Nanobody mutations at the surface of a Bacteroidota thiol-disulfide isomerase

A tryptophan just before the Cys-Gly-Pro-Cys motif is the landmark of this site on the target, a thiol-disulfide isomerase from Bacteroidota. The binder is a nanobody of 114 residues. Nothing here is measured: the structures are models, and every effect on binding is judged from a computer's assessment of the predicted interface.

Target sequence: MKLLSIFFLSFFLSGNTWVLDINQAESVAKENHKYILINFSGSDWCGPCIRTHKEIFEKEAFENYADKNLVLVRADFPRLKKNQLPTEQLKKNNELAVKYNPEGDFPLTVLTDEDGKVIKEWKGFPNCSSEDFVKQVTDAIR

Starting nanobody: DVQLQESGGGLVQAGGSLRLSCAASGSVDSLNAIGWWRQAPGKEREFVARILGGDLKALADSVKGRFTISIDSAENTLALQMNRLKPEDTAVYYCFASSRGRYWGQGTQVTVSS

Predicted structure:
Amino acid sequence: MKLLSIFFLSFFLSGNTWVLDINQAESVAKENHKYILINFSGSDWCGPCIRTHKEIFEKEAFENYADKNLVLVRADFPRLKKNQLPTEQLKKNNELAVKYNPEGDFPLTVLTDEDGKVIKEWKGFPNCSSEDFVKQVTDAIR
Amino acid sequence: DVQLQESGGGLVQAGGSLRLSCAASGSVDSLNAIGWWRQAPGKEREFVARILGGDLKALADSVKGRFTISIDSAENTLALQMNRLKPEDTAVYYCFASSRGRYWGQGTQVTVSS
């Protein structure tokens, strides 16, 4: 076993994987009996979106829960030219927003079952700790 | 708060056209979203069209190819151009905006006679 493989693995343990394709996310969720969490974000203009990631999604409480229980979907809508997404990805994000975020809330976080049926939504910054957010998710699933 | 005022509704024969306008009290370009919903008698309000982040347009399948949504930045207005109107397009049309909250206009009646 090469030491290089261990080094790369520890680098990738610093956060959850966010899927960019809802069809992939639904397939993974069905295979593993997980729920889906979809986040609509404006990564380079939306202050409350940035705050949600820093205070909720990047905290250990959420990361540990999500690793075991959720498939995470990111739908980002950057505005700066240097941050432009590939056209195909922006089209996917826009189509997802027509379904789950037609009113254009930023941030919007949507919890669905493995078939994409909405269980709960959080409009704006959830205004709670990461631990409390996880509790709201677990309560909504029960 | 964003104040929204619709105009341009009225009575038109099937196959005709109407142009709706929505005036906003704040800069339209700075909104998260601005668009149109409609409510037919006895039905729930339904999505028609919106512009997200100033330039990403989406339209409901029922109006694609017939309706066009646009922003006039100089006039600070949202427009909905409605062509080839059908009786099933009859509804009250509401302008909406999203920013730190959701904001709705009072609505404008569109009636399409057969």

Residues are numbered sequentially along each chain, without an antibody numbering scheme. The landmark is the target's Trp45, which forms an aromatic patch with Phe77 and Phe106, close to Arg79. The site also includes a helix bearing Leu90, Asn94 and Val98, and an acidic loop from Pro102 to Asp105. Each mutant is made from, and compared with, the best design so far, called the template. All mutations are in the nanobody.

The first mutation is Phe96His in CDR3, where the phenylalanine rests against the target's Glu103. The mutant ranks about level with the template and is not kept. Histidine lies against the same glutamate, so a smaller, more polar ring seems to serve equally well.

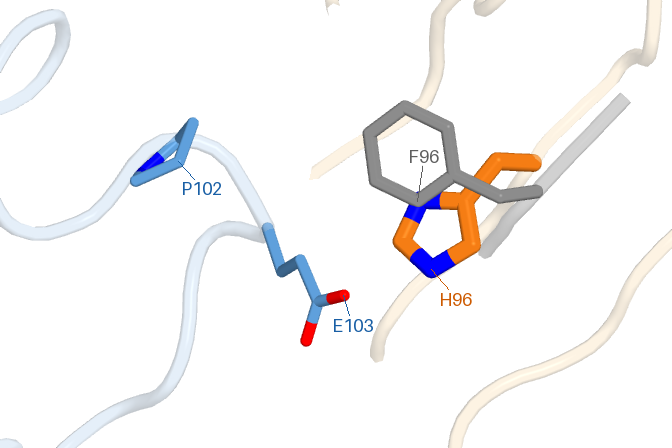
Phe96His near the target's Pro102 and Glu103, with the old side chain gray, the new one orange and target residues blue, as in all the close-ups. Each close-up shows one of several predicted models, with close polar atoms joined by dashes; the text follows the consensus of the predictions, so the two can differ.

Phe96Leu replaces the same ring on the target's Glu103 with a branched aliphatic side chain. The prediction is essentially unchanged, and Phe96 stays. Leucine also packs against Glu103, which suggests that this contact does not depend on aromaticity.

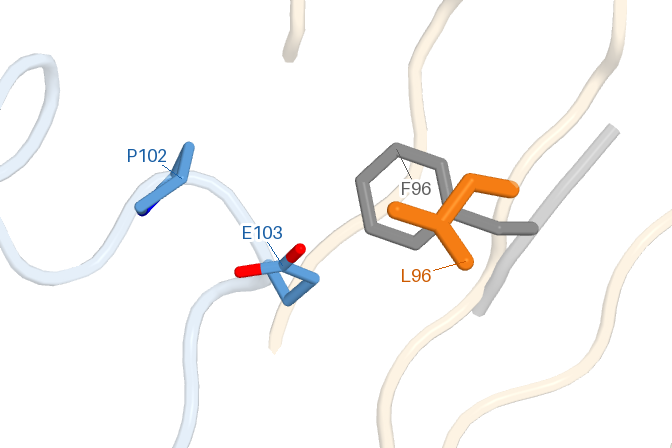
Phe96Leu, shown with the target's Pro102 and Glu103.

Arg102Leu removes a positive charge from CDR3. The arginine forms salt bridges with the target's Glu103 and Asp105 and packs against Glu103 and Lys123, whose charge matches its own. The mutant underperforms in silico and is dropped. The model cannot place it on the target with confidence, so its contacts are unknown. Leucine cannot pair with carboxylates, and losing the salt bridges is a plausible cause.

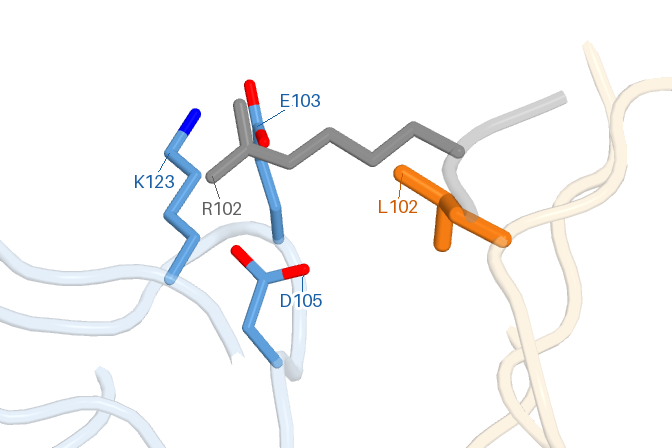
Arg102Leu with the target's Glu103, Asp105 and Lys123.

Arg102Lys trades that arginine, between the target's acidic pair and Lys123, for the other strongly basic residue. This mutant is predicted to bind much more tightly and becomes the template. Lysine keeps the salt bridges to Glu103 and Asp105 and still packs on Glu103. It no longer lies against Lys123, although the like charges remain close. Its slimmer tip may satisfy the acids with less crowding, but the contacts only partly explain so large a gain.

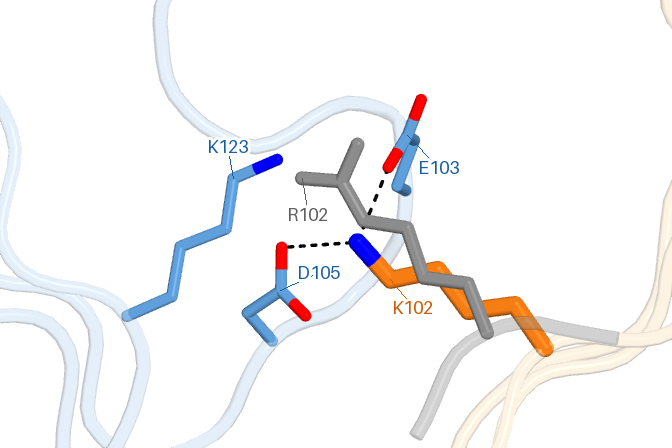
Arg102Lys beside Glu103, Asp105 and Lys123 of the target.

Gly53Leu adds a side chain in CDR2, where the glycine only grazes the target's Arg79. It comes out ahead in the prediction and is carried forward. The leucine settles against the target's Trp45, Phe77 and Phe106. Elsewhere, the nanobody's Asn32 leaves Trp45 and its Ser98 loses a hydrogen bond to the backbone of the target's Gly104. Burying hydrophobic surface in the aromatic patch probably outweighs these losses.

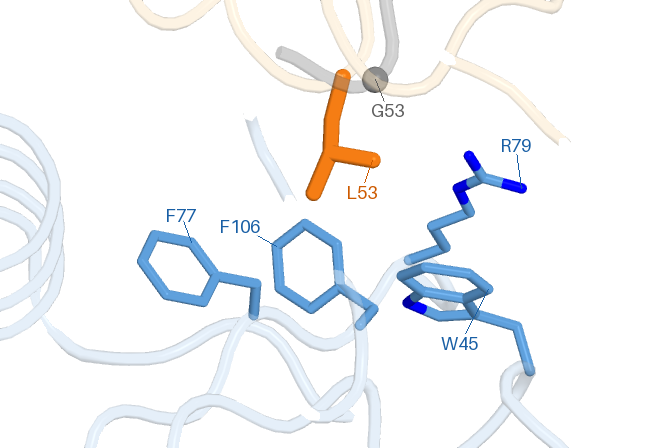
Gly53Leu and the target's Trp45, Phe77, Arg79 and Phe106.

Phe96Arg puts a positive charge where the phenylalanine packs on the target's Glu103. It is predicted to destabilize the complex severely, and the template stands. Arginine does form a salt bridge with Glu103, but the interface shifts around it. The nanobody's Trp37 comes off Pro102, its Phe47 comes off Val98, and its Ser98 loses the hydrogen bond it makes in this template to the Glu103 backbone. New contacts from the nanobody's Asn32, Arg50 and Leu56, to Trp45, the Pro102 backbone and Asn94 respectively, do not compensate. Since histidine and leucine are tolerated, the likely trouble is fitting a long, charged side chain without disturbing the neighbouring framework contacts.

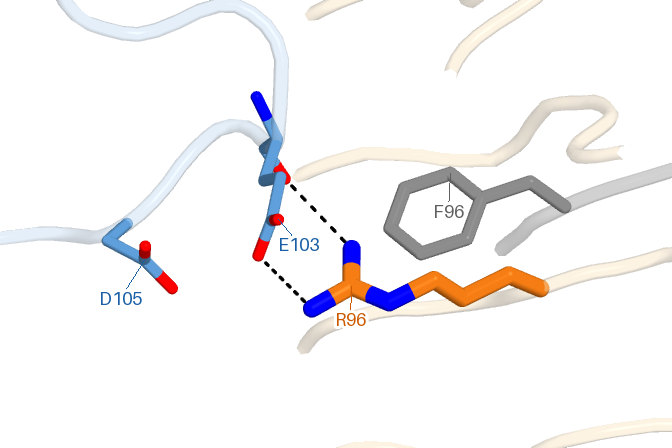
Phe96Arg with the target's Glu103 and Asp105.

Ala58Gly removes a methyl group from a CDR2 residue that just brushes the target's Asn94 and Val98. The mutant ranks better and is the new template, now carrying Lys102, Leu53 and Gly58. Glycine has the same faint contact with the helix, so the contacts do not account for the gain. Extra backbone freedom is one possibility.

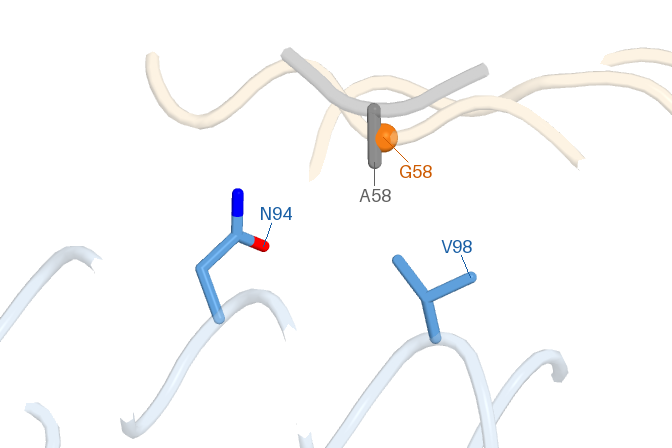
Ala58Gly next to the target's Asn94 and Val98.

Leu53Asp places an acid at the position that packs on the target's Trp45, Phe77 and Phe106. The mutant is predicted to bind more weakly, so leucine remains. Aspartate gives up the aromatic patch to pack against the target's Arg79 and form a salt bridge with it. The nanobody's Asn32 also hydrogen-bonds to Arg79 and leaves Phe106. These polar links, which must compete with water, appear to be worth less than the hydrophobic packing they replace.

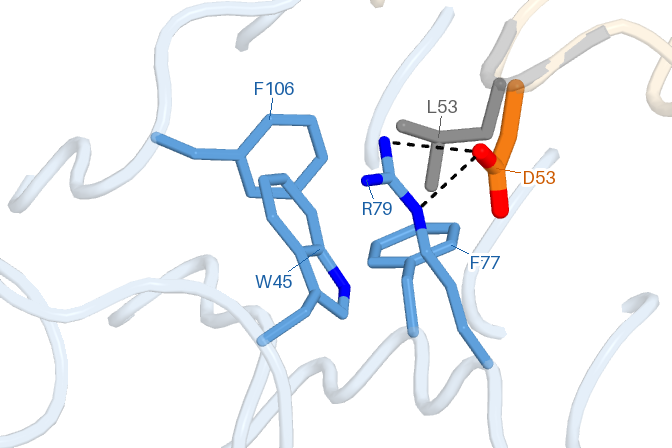
Leu53Asp among the target's Trp45, Phe77, Arg79 and Phe106.

Arg50His shortens a CDR2 side chain that hydrogen-bonds to the target's Asn94. It comes out about even and is not adopted. Histidine instead packs on the target's Pro102 and hydrogen-bonds to its backbone. Either the new contacts offset the old one, or neither contributes much.

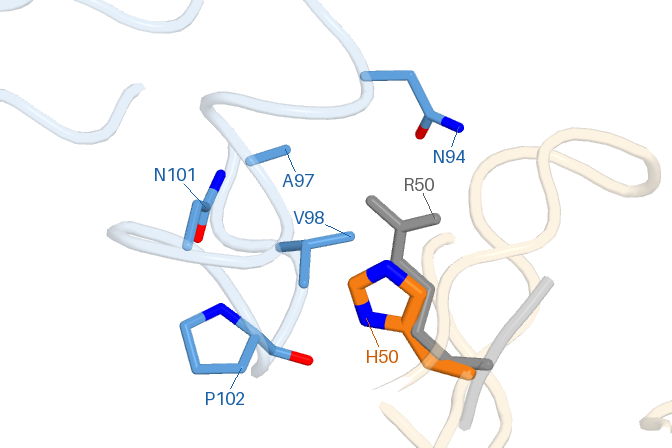
Arg50His with the target's Asn94, Ala97, Val98, Asn101 and Pro102.

Leu59Ile moves the branch point of a CDR2 side chain that has only glancing contact with the target's Val98. The predicted binding holds steady, and the template is unchanged. Isoleucine is just as peripheral, which probably explains the indifference. Elsewhere, the nanobody's Arg50 gains a hydrogen bond to the target's Pro102 backbone, while its Asn32 slips off Phe106.

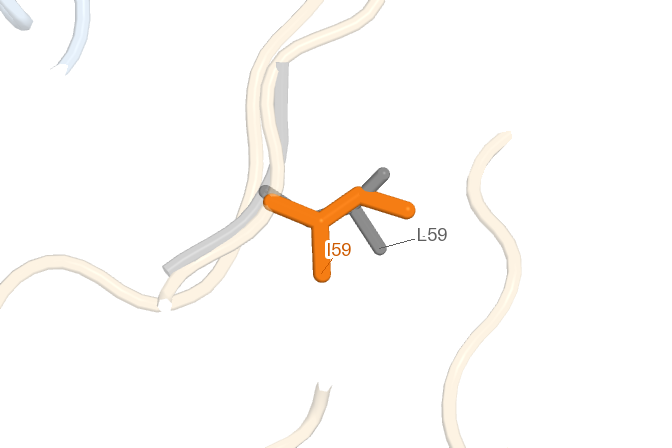
Leu59Ile, with no target residue near enough to be drawn.

Leu52Asp introduces a charge at a CDR2 position that packs against the target's Phe77 and Phe106. The mutant falls far behind in the prediction and is discarded. Aspartate makes only slight contact with Phe77 and Asn94, and the nanobody's Leu53 and Leu56 both lose their packing on Phe77. Leu52 thus seems to support the whole hydrophobic cluster, and a carboxylate is costly to bury beside aromatic rings.

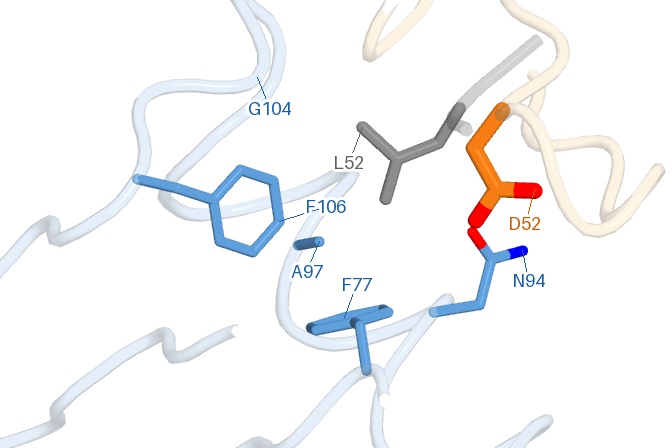
Leu52Asp with the target's Phe77, Asn94, Ala97, Gly104 and Phe106.

Lys57Arg changes a CDR2 residue whose backbone hydrogen-bonds to the target's Asn94. It makes no appreciable difference in silico, and lysine is retained. Arginine keeps the same bond, as expected for an interaction made by the main chain.

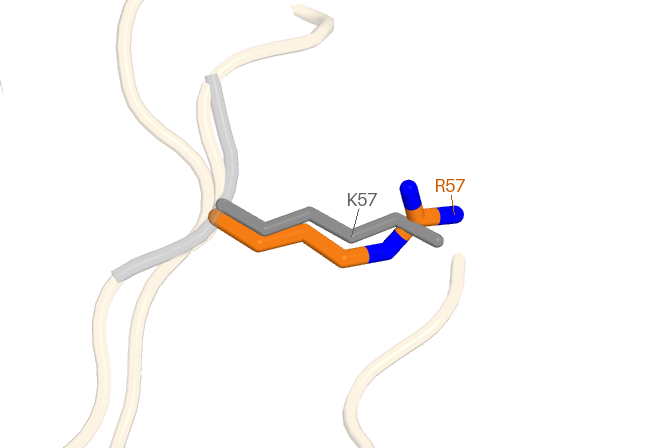
Lys57Arg, with no target residue within drawing range.

Ser98Asp alters the CDR3 serine that hydrogen-bonds to the backbone of the target's Glu103. It is predicted to destabilize the complex and is not kept. The hydrogen bond disappears, and the new carboxylate sits near the target's Asp105, where repulsion is likely. The nanobody's Asn32 also loses Phe106. Its Lys102 is no longer close to the target's Lys123, but any relief from that is evidently too small to compensate.

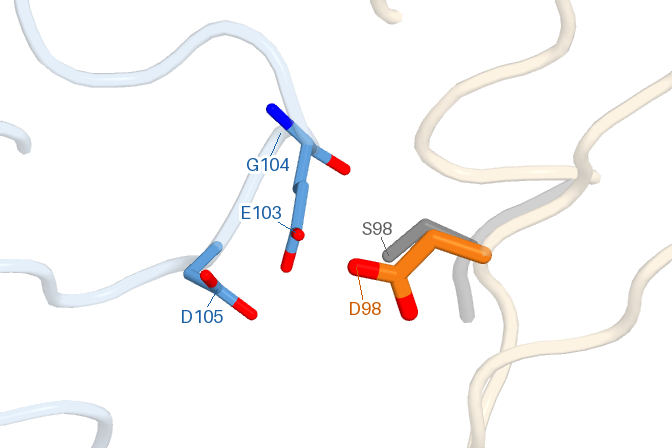
Ser98Asp alongside the target's Glu103, Gly104 and Asp105.

Leu52Ile swaps the leucine on the target's Phe77 and Phe106 for its isomer. The mutant ranks worse, leaving Leu52 in place. Isoleucine still packs on Phe77 but no longer on Phe106. Taken with the aspartate result, this suggests that the position needs both a nonpolar side chain and a shape that reaches both rings.

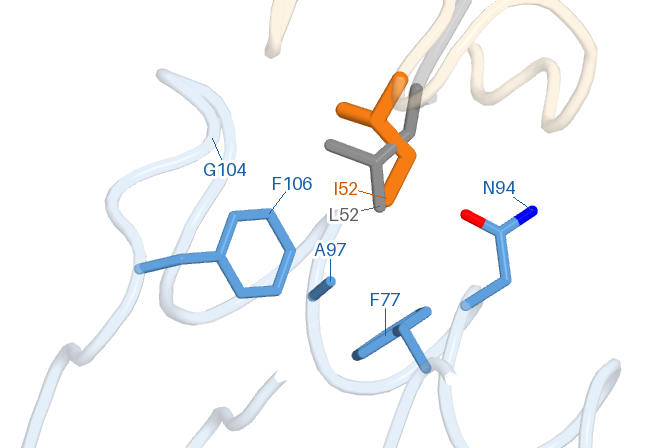
Leu52Ile shown with the target's Phe77, Asn94, Ala97, Gly104 and Phe106.

Arg50Gly deletes the side chain that hydrogen-bonds to the target's Asn94. The mutant performs much like the template, which keeps its arginine. Glycine makes no lasting contact with the target. With arginine, histidine and glycine ranking alike, the side chain here appears to add little overall.

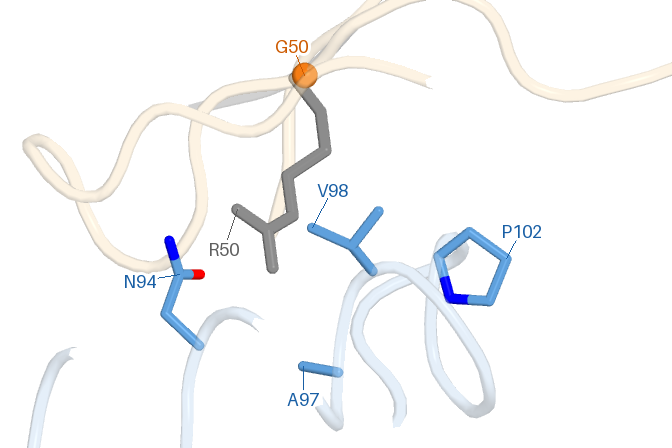
Arg50Gly near the target's Asn94, Ala97, Val98 and Pro102.

Leu53Gly takes away the side chain on the target's Trp45, Phe77 and Phe106, restoring the starting residue in a template that now has Gly58. It underperforms in silico, and leucine stays. Glycine has no persistent contact, while the nanobody's Asn32 leaves Phe106 to pack on Trp45 and hydrogen-bond to Arg79. The reversal agrees with the earlier gain and supports the inference that filling the aromatic patch matters.

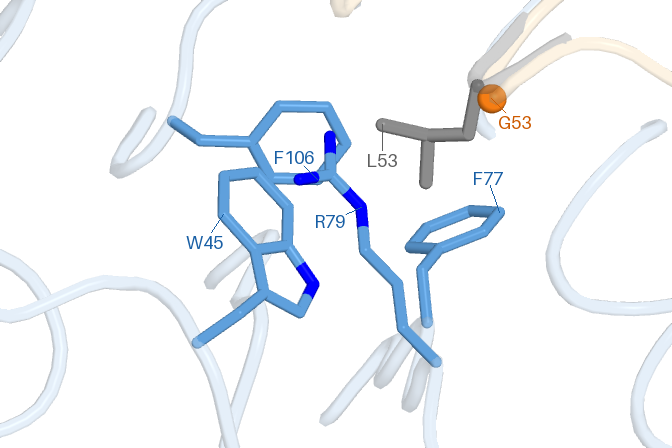
Leu53Gly with Trp45, Phe77, Arg79 and Phe106 of the target.

The best design overall carries Gly53Leu, Ala58Gly and Arg102Lys. It ranks far better than the starting nanobody, and its interface is predicted with confidence.

Final nanobody: DVQLQESGGGLVQAGGSLRLSCAASGSVDSLNAIGWWRQAPGKEREFVARILLGDLKGLADSVKGRFTISIDSAENTLALQMNRLKPEDTAVYYCFASSRGKYWGQGTQVTVSS

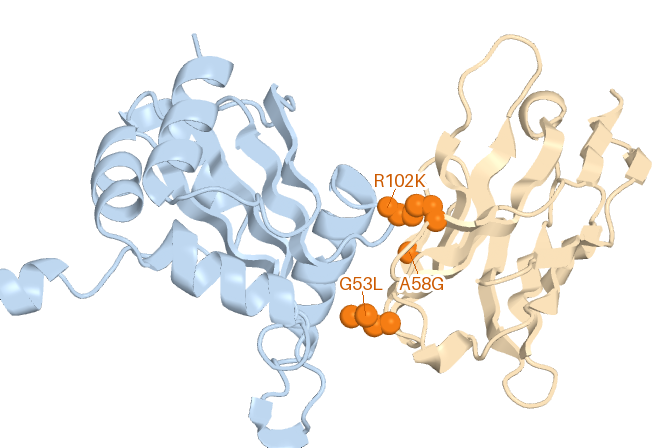
The whole final complex, with the target pale blue, the nanobody pale orange and the side chains that differ from the start as orange spheres.

The predictions favor a binder that covers the target's aromatic patch with nonpolar side chains and meets its acidic loop with a well-placed positive charge. In CDR2, that means Leu52 against Phe77 and Phe106, and Leu53 against those rings and Trp45. The nanobody's Leu56 adds packing on Phe77 and Leu90, and its framework Trp37 and Phe47 cover Val98, Pro102 and Glu103, though these positions are untested. In CDR3, the predictions prefer lysine at 102 to pair with Glu103 and Asp105, serine at 98 to bond to the loop backbone, and an uncharged packing residue at 96. Glycine is favored over alanine at 58, for unclear reasons, while positions 50, 57 and 59 tolerate the changes tried. The choices to avoid, on these predictions, are aspartate at 52, 53 or 98, isoleucine at 52, glycine at 53, leucine at 102 and arginine at 96. At both 53 and 96, a new salt bridge fails to make up for lost packing.